# A minibinder for a bacterial YqcC-like protein

The surface this binder covers on its target, a bacterial YqcC-like domain-containing protein, is built from helices and their connecting loops. It combines aromatic and aliphatic side chains with a polar rim.

Target sequence: MSGNTRSEKDKQVLAKLAEIEAEMKRIEFWTDDPVKSEVTNFMDAPSFEWWLQCVFLPNARKAARKGEYPEKSQVGLLALRQYDYHTYVEEAQQLLMLLNQFDQLVENS

Starting binder, a 73-residue minibinder: RRRRPVTLEEFRELIEDIFGDQESSEDYQRLLDEVERAFRRARREGLSDDEVWDIIMRIILRNLSGFGSPDQQ

All structures and binding effects here are computed predictions, not measurements. Each trial mutates the binder and compares it with the working design, the best version so far.

## The binder's C-terminal loop

Trial 1. Is predicted binding better after mutating glycine 66 to proline?

Result: Better, yes. Gly66, in the loop after helix 3, only grazes the target's Pro70, whereas proline packs against it. The binder's Leu14 and Leu61 also reach target Leu78, though contacts with Thr87 and Val55 disappear. Proline restricts the backbone and may hold the loop in a useful shape. Pro66 joins the working design.

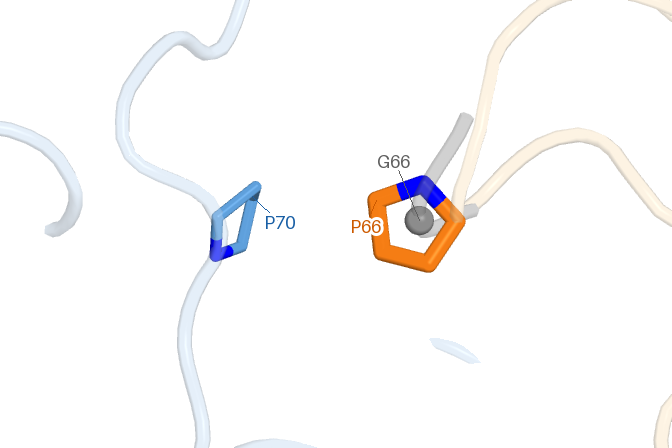
Glycine 66 to proline beside target Pro70, with the old side chain gray, the new one orange and target residues blue. Only one of the repeated predictions is pictured each time, with dashes for its possible hydrogen bonds; the text goes by what most predictions agree on, which may be fewer bonds.

Trial 2. Following arginine 4 to histidine, glutamate 26 to proline and leucine 64 to tyrosine, how does the binder compare with the working design?

Result: It is predicted to bind better. Tyr64 keeps leucine's packing on target Trp51 and Leu78 and adds a hydrogen bond to the Gln74 backbone. In the N-terminal loop, His4 still packs on target Tyr85 and gains backbone hydrogen bonds with Tyr85 and His86. Position 26, in helix 2, has no steady target contact either way. The new bonds may outweigh a lost salt bridge from binder Asp17 to target Arg81, but no single mutation can be credited. All three are kept.

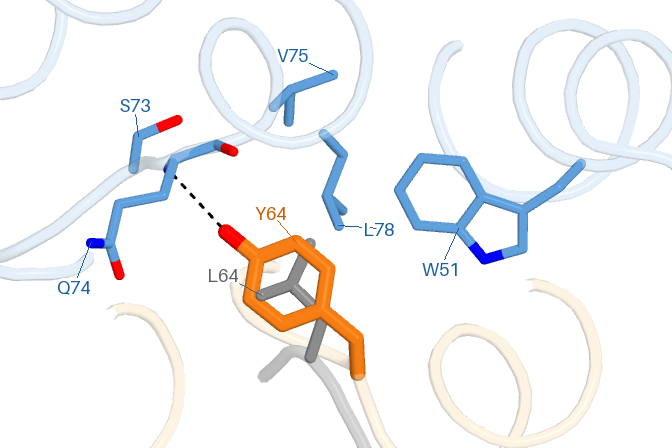
Leucine 64 to tyrosine among target Trp51, Gln74 and Leu78.

Trial 3. With proline 66 changed to isoleucine, would the binder hold the target more firmly?

Result: No, far less firmly in the prediction. Pro66 only brushes target Pro70 and Lys72 here, yet without it the model cannot place the binder reliably. Such light contact suggests that proline matters through loop shape. Pro66 stays.

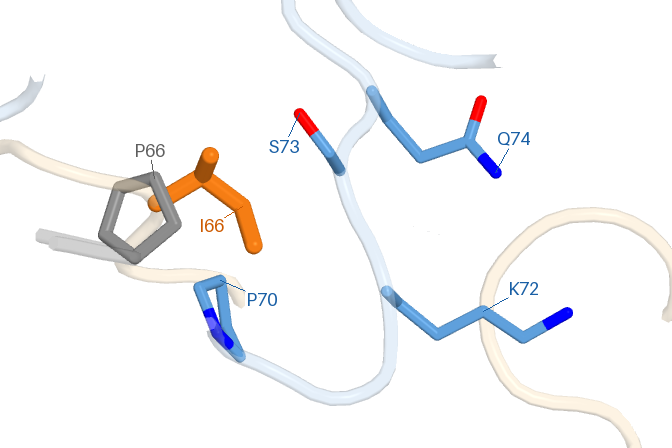
Proline 66 to isoleucine near target Pro70 and Lys72.

## Around the target's His86

Trial 4. Is pairing tryptophan 53 to phenylalanine with aspartate 54 to histidine expected to raise or lower affinity?

Result: It is expected to raise it. On helix 3, Phe53 packs on target Arg81, Gln82 and His86 as tryptophan does, but gives up a hydrogen bond to Gln82. Asp54 skims Gln82, while His54 lightly touches Phe42 and the Ala45 to Ser47 loop. These contacts do not clearly explain the gain. Both mutations are carried forward.

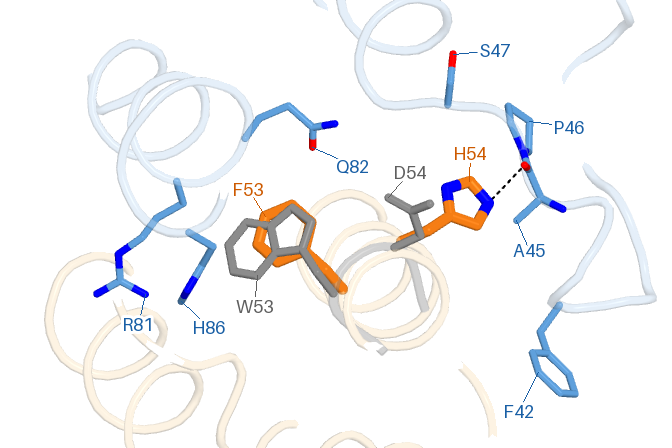
Tryptophan 53 to phenylalanine and aspartate 54 to histidine, with target Phe42, Arg81, Gln82 and His86.

Trial 5. Could arginine 3 to phenylalanine and valine 6 to isoleucine boost binding?

Result: No, predicted binding stays about level. Both N-terminal positions still pack on target His86, and Phe3 also reaches Thr87. Isoleucine preserves valine's branched, nonpolar character, which may explain why it is tolerated. Neither is adopted.

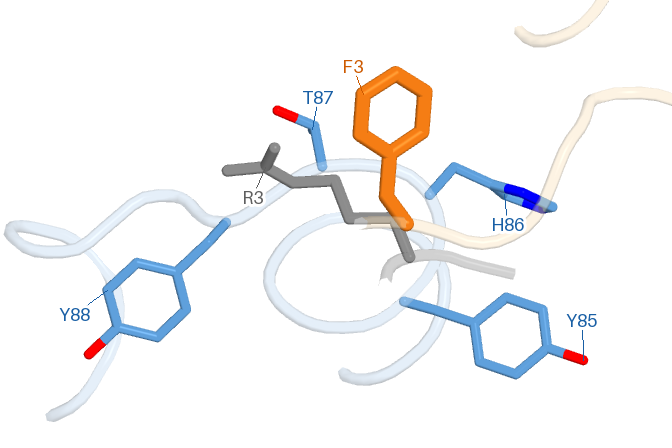
Arginine 3 to phenylalanine beside target His86 and Thr87.

Trial 6. Is predicted binding better after valine 6 to threonine alone?

Result: No, it is far worse. Val6 packs on target His86; with threonine, no dependable binding arrangement emerges. The two side chains are similar in shape, so the likely problem is a hydroxyl where a methyl group is preferred. Val6 stays.

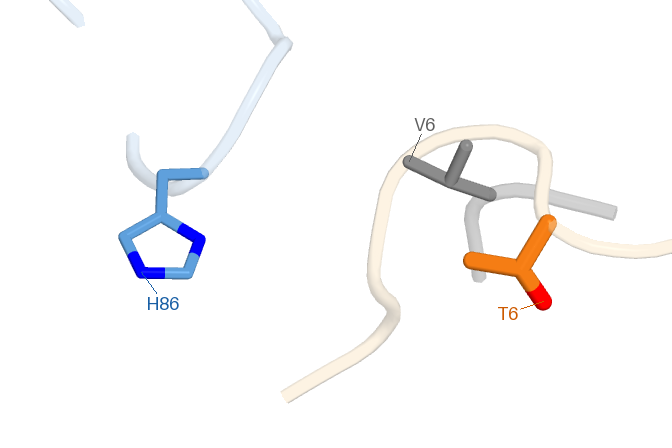
Valine 6 to threonine next to target His86.

## The helices and their neighboring loops

Trial 7. Following glutamate 10 to glutamine, isoleucine 55 to alanine and tyrosine 64 to phenylalanine, how does the binder compare?

Result: It is predicted to bind far worse, and its placement becomes uncertain. In the working design, Glu10 on helix 1 hydrogen-bonds to target Arg81 and Tyr85, Ile55 on helix 3 packs on Phe42 and Met43, and Tyr64 bonds to the Gln74 backbone. The mutations remove a charge, nonpolar bulk and a hydroxyl, respectively. Any could be responsible, and none is kept.

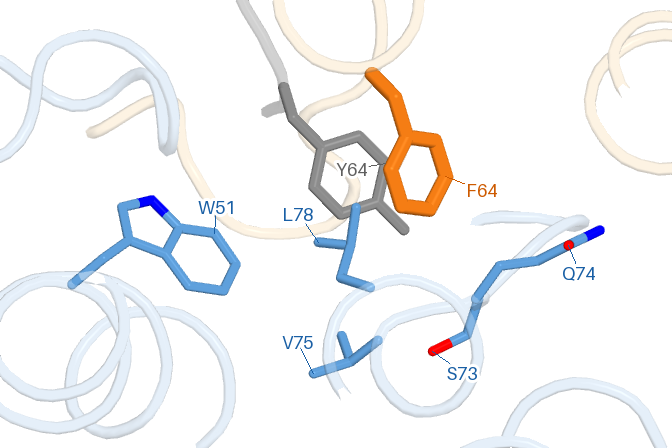
Tyrosine 64 to phenylalanine near target Trp51, Gln74 and Leu78.

Trial 8. With glutamate 51 to asparagine, arginine 58 to lysine and leucine 61 to serine, would the binder hold on more firmly?

Result: No, the predicted hold is much weaker, with no trustworthy pose. The original residues line helix 3: Glu51 rests on target Met43, Arg58 on Ala45, and Leu61 on Phe48 and Trp51. Small, polar serine seems a poor partner for those aromatic rings, but its effect is not isolated. The set is dropped.

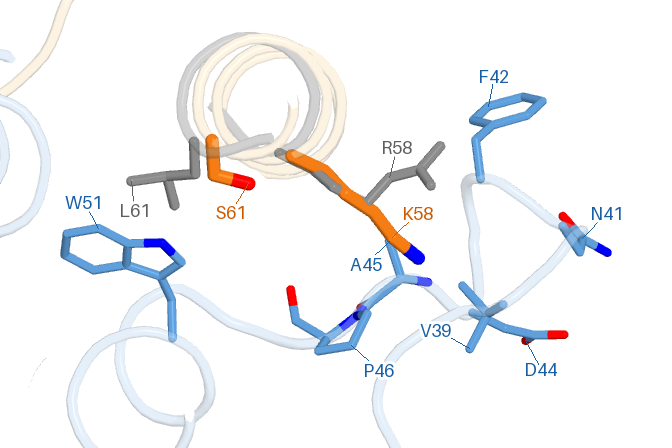
Arginine 58 to lysine and leucine 61 to serine, overlaid on the working design's pose near target Ala45 and Trp51.

Trial 9. Is proline 66 to alanine expected to enhance or reduce affinity?

Result: It is expected to reduce it sharply. Pro66 packs on target Pro70, while the alanine variant has no convincing bound position. Since small alanine also fares badly, bulk alone is unlikely to explain isoleucine's result in trial 3. Proline remains.

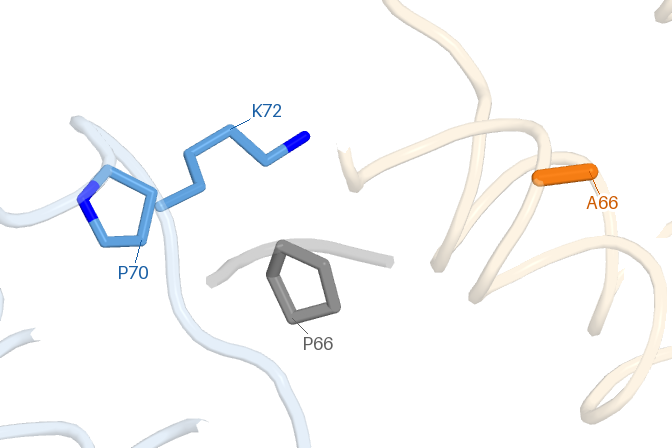
Proline 66 to alanine, overlaid on the working design's pose beside target Pro70 and Lys72.

Trial 10. Could valine 6 to methionine, leucine 47 to alanine and proline 70 to phenylalanine boost binding?

Result: No, predicted binding drops steeply. The longer Met6 leaves target His86 for Arg81 and Tyr85. The binder's His4 loses its backbone-to-backbone bond with Tyr85, and Glu10 its bond to Arg81, although Arg1 gains a salt bridge to target Glu91. Binder loop position 47 has no steady contact either way, and Phe70, unlike the proline, just grazes target Asn59. A disturbed N-terminal fit is a plausible but unproven cause. None is retained.

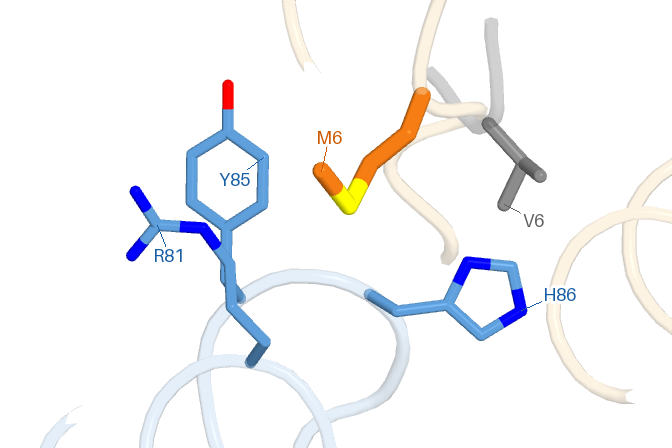
Valine 6 to methionine among target Arg81, Tyr85 and His86.

## Along the target's Pro70 to Leu78 stretch

Trial 11. Is predicted binding better after proline 66 to isoleucine, now that the working design carries Phe53 and His54?

Result: No, it is worse, though less severely than in trial 3. Ile66 packs on target Pro70 just as proline does. Its neighbor Phe67 loses target Val106 and gains a backbone hydrogen bond to Asn59. Touching Pro70 is apparently not enough, which again points to loop shape. Pro66 is retained.

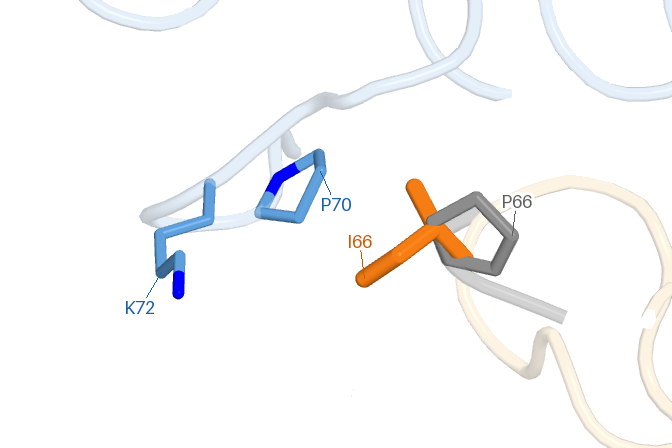
Proline 66 to isoleucine beside target Pro70 and Lys72.

Trial 12. Following tyrosine 64 to serine, how does the binder compare with the working design?

Result: It is predicted to bind far worse. Tyrosine's packing on target Trp51 and Leu78 and its hydrogen bond to Gln74 all vanish, and the binder's Ile18 also loses Leu78. Serine has a hydroxyl but presumably lacks the reach to use it and the bulk to fill the site. Tyr64 stays.

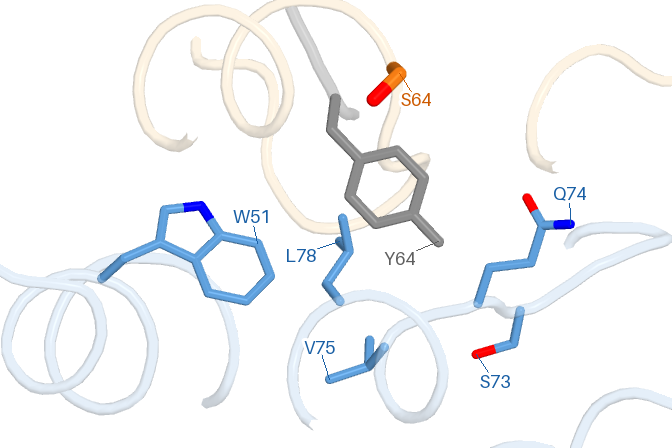
Tyrosine 64 to serine with target Trp51, Gln74 and Leu78.

Trial 13. With isoleucine 18 to methionine and glutamate 45 to histidine, would the binder hold on more firmly?

Result: No, it is modelled as holding far less firmly. Met18, on helix 1, keeps isoleucine's contacts with target Gln74 and Leu78, while position 45, on helix 2, has no steady contact before or after. The binder's Asp17 loses target Leu77, but that hardly explains so large a drop. Both mutations are discarded.

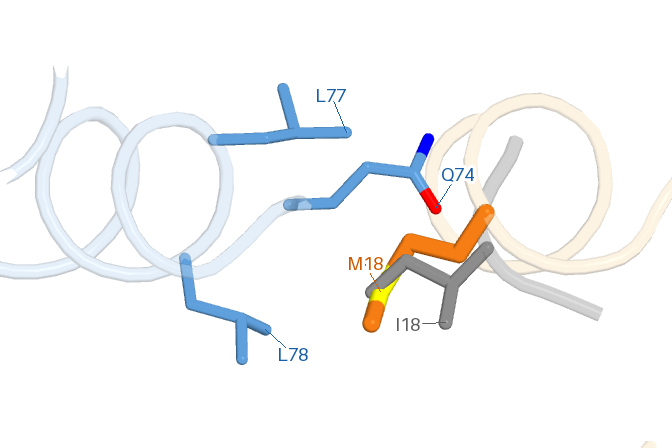
Isoleucine 18 to methionine near target Gln74, Leu77 and Leu78.

## The target's Arg81 and its aromatic patches

Trial 14. Are histidine 4 to arginine and phenylalanine 53 to tryptophan, both starting residues, expected to enhance or reduce affinity?

Result: They are expected to reduce it. Trp53 regains its hydrogen bond to target Gln82. Arg4 still packs on and bonds to Tyr85, but loses histidine's bonds to that residue's backbone. This supports keeping His4 and Phe53, without separating their contributions.

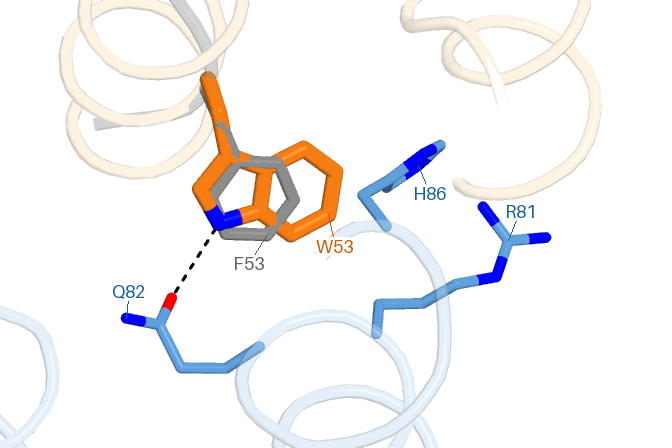
Phenylalanine 53 to tryptophan against target Arg81, Gln82 and His86.

Trial 15. Could leucine 14 to glutamate, arginine 58 to valine and leucine 61 to isoleucine boost binding?

Result: No, predicted binding falls a long way. On helix 1, Glu14 forms a salt bridge with target Arg81 but gives up leucine's packing on Leu77. Val58 still meets target Ala45, and Ile61 still meets Phe48 and Trp51. The binder shifts, however, and its His4 and Val6 lose their hold on target His86. The salt bridge does not rescue this combination, which is dropped.

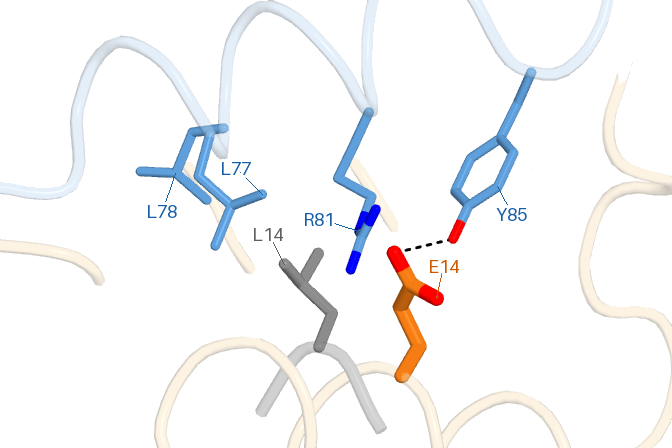
Leucine 14 to glutamate near target Leu77 and Arg81.

Trial 16. Is predicted binding better after aspartate 50 to glutamine and isoleucine 55 to histidine?

Result: No, it is far worse, and the binder cannot be placed with confidence. On helix 3, Asp50 only skims target Thr87, whereas Ile55 packs on Phe42 and Met43. Polar histidine may suit that oily patch poorly. Trial 7 also loses Ile55, but neither trial tests it alone. The working design is unchanged.

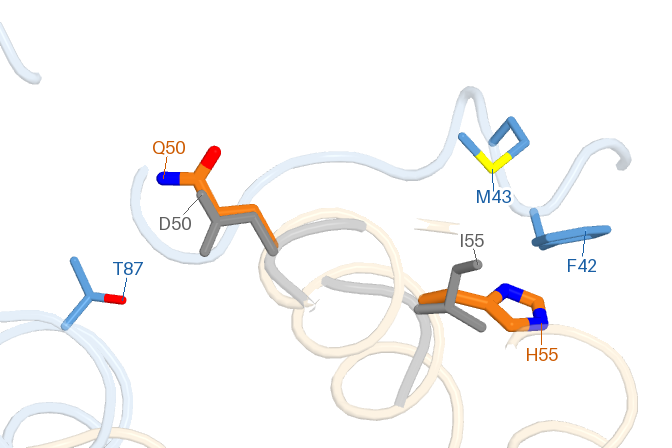
Aspartate 50 to glutamine and isoleucine 55 to histidine, overlaid on the working design's pose with target Phe42, Met43 and Thr87.

Trial 17. Following arginine 3 to tyrosine, phenylalanine 67 to tyrosine and glutamine 73 to arginine, how does the binder compare?

Result: It is predicted to bind comparably. Tyr3 extends its packing from target His86 to Thr87 and Tyr88. Tyr67 stays against target Phe56, Ala60, Pro70 and Phe102, gaining Val75 and hydrogen bonds to Ser73 and Asn59 while losing Ala63 and Val106. These changes may offset one another. The binder's last residue has no steady contact either way. None is adopted.

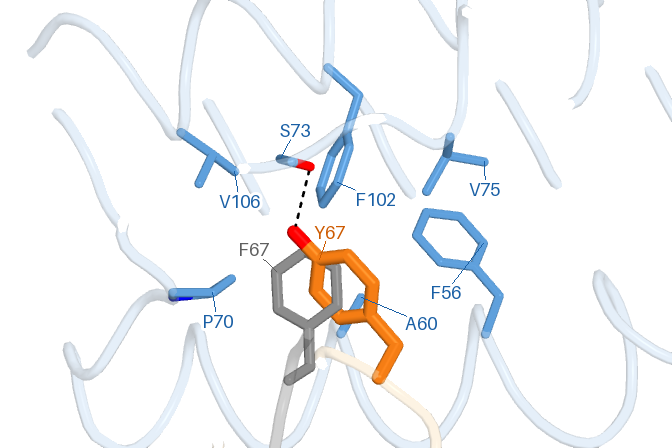
Phenylalanine 67 to tyrosine among target Phe56, Ala60, Ser73 and Phe102.

## What this target wants from a binder

The best design is the one from trial 4, carrying His4, Pro26, Phe53, His54, Tyr64 and Pro66. It is predicted to bind far better than the starting binder, with a confidently modelled interface.

Final sequence: RRRHPVTLEEFRELIEDIFGDQESSPDYQRLLDEVERAFRRARREGLSDDEVFHIIMRIILRNYSPFGSPDQQ

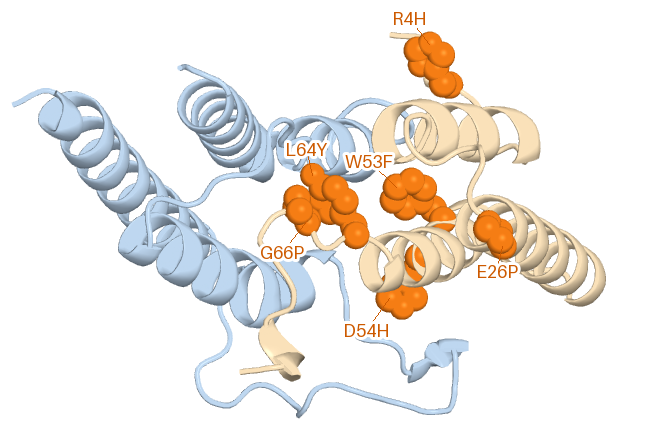
The final complex, with the target pale blue, the binder pale orange and side chains that differ from the start as orange spheres.

In the binder's C-terminal loop, the predictions favor proline at 66 and a large side chain at 64, where tyrosine both covers target Trp51 and Leu78 and bonds to Gln74. An aromatic ring at 67 fills the site around target Phe56 and Phe102.

At the N-terminus, they favor a branched nonpolar residue at 6 against target His86, while position 3 appears tolerant. His4 beside target Tyr85 and Phe53 against Arg81, Gln82 and His86 are also favored, though only tested alongside other mutations.

On the helices, the predictions favor keeping Glu10 by target Tyr85, nonpolar Leu14 and Ile18 over Leu77 and Leu78, Ile55 on Phe42 and Met43, and Leu61 on Phe48 and Trp51. This evidence also comes from combined mutations.

They argue against threonine at 6, serine at 64, and alanine or isoleucine at 66. They also caution against trading nonpolar packing for polar groups, and against assuming that an added hydrogen bond or salt bridge makes a better design.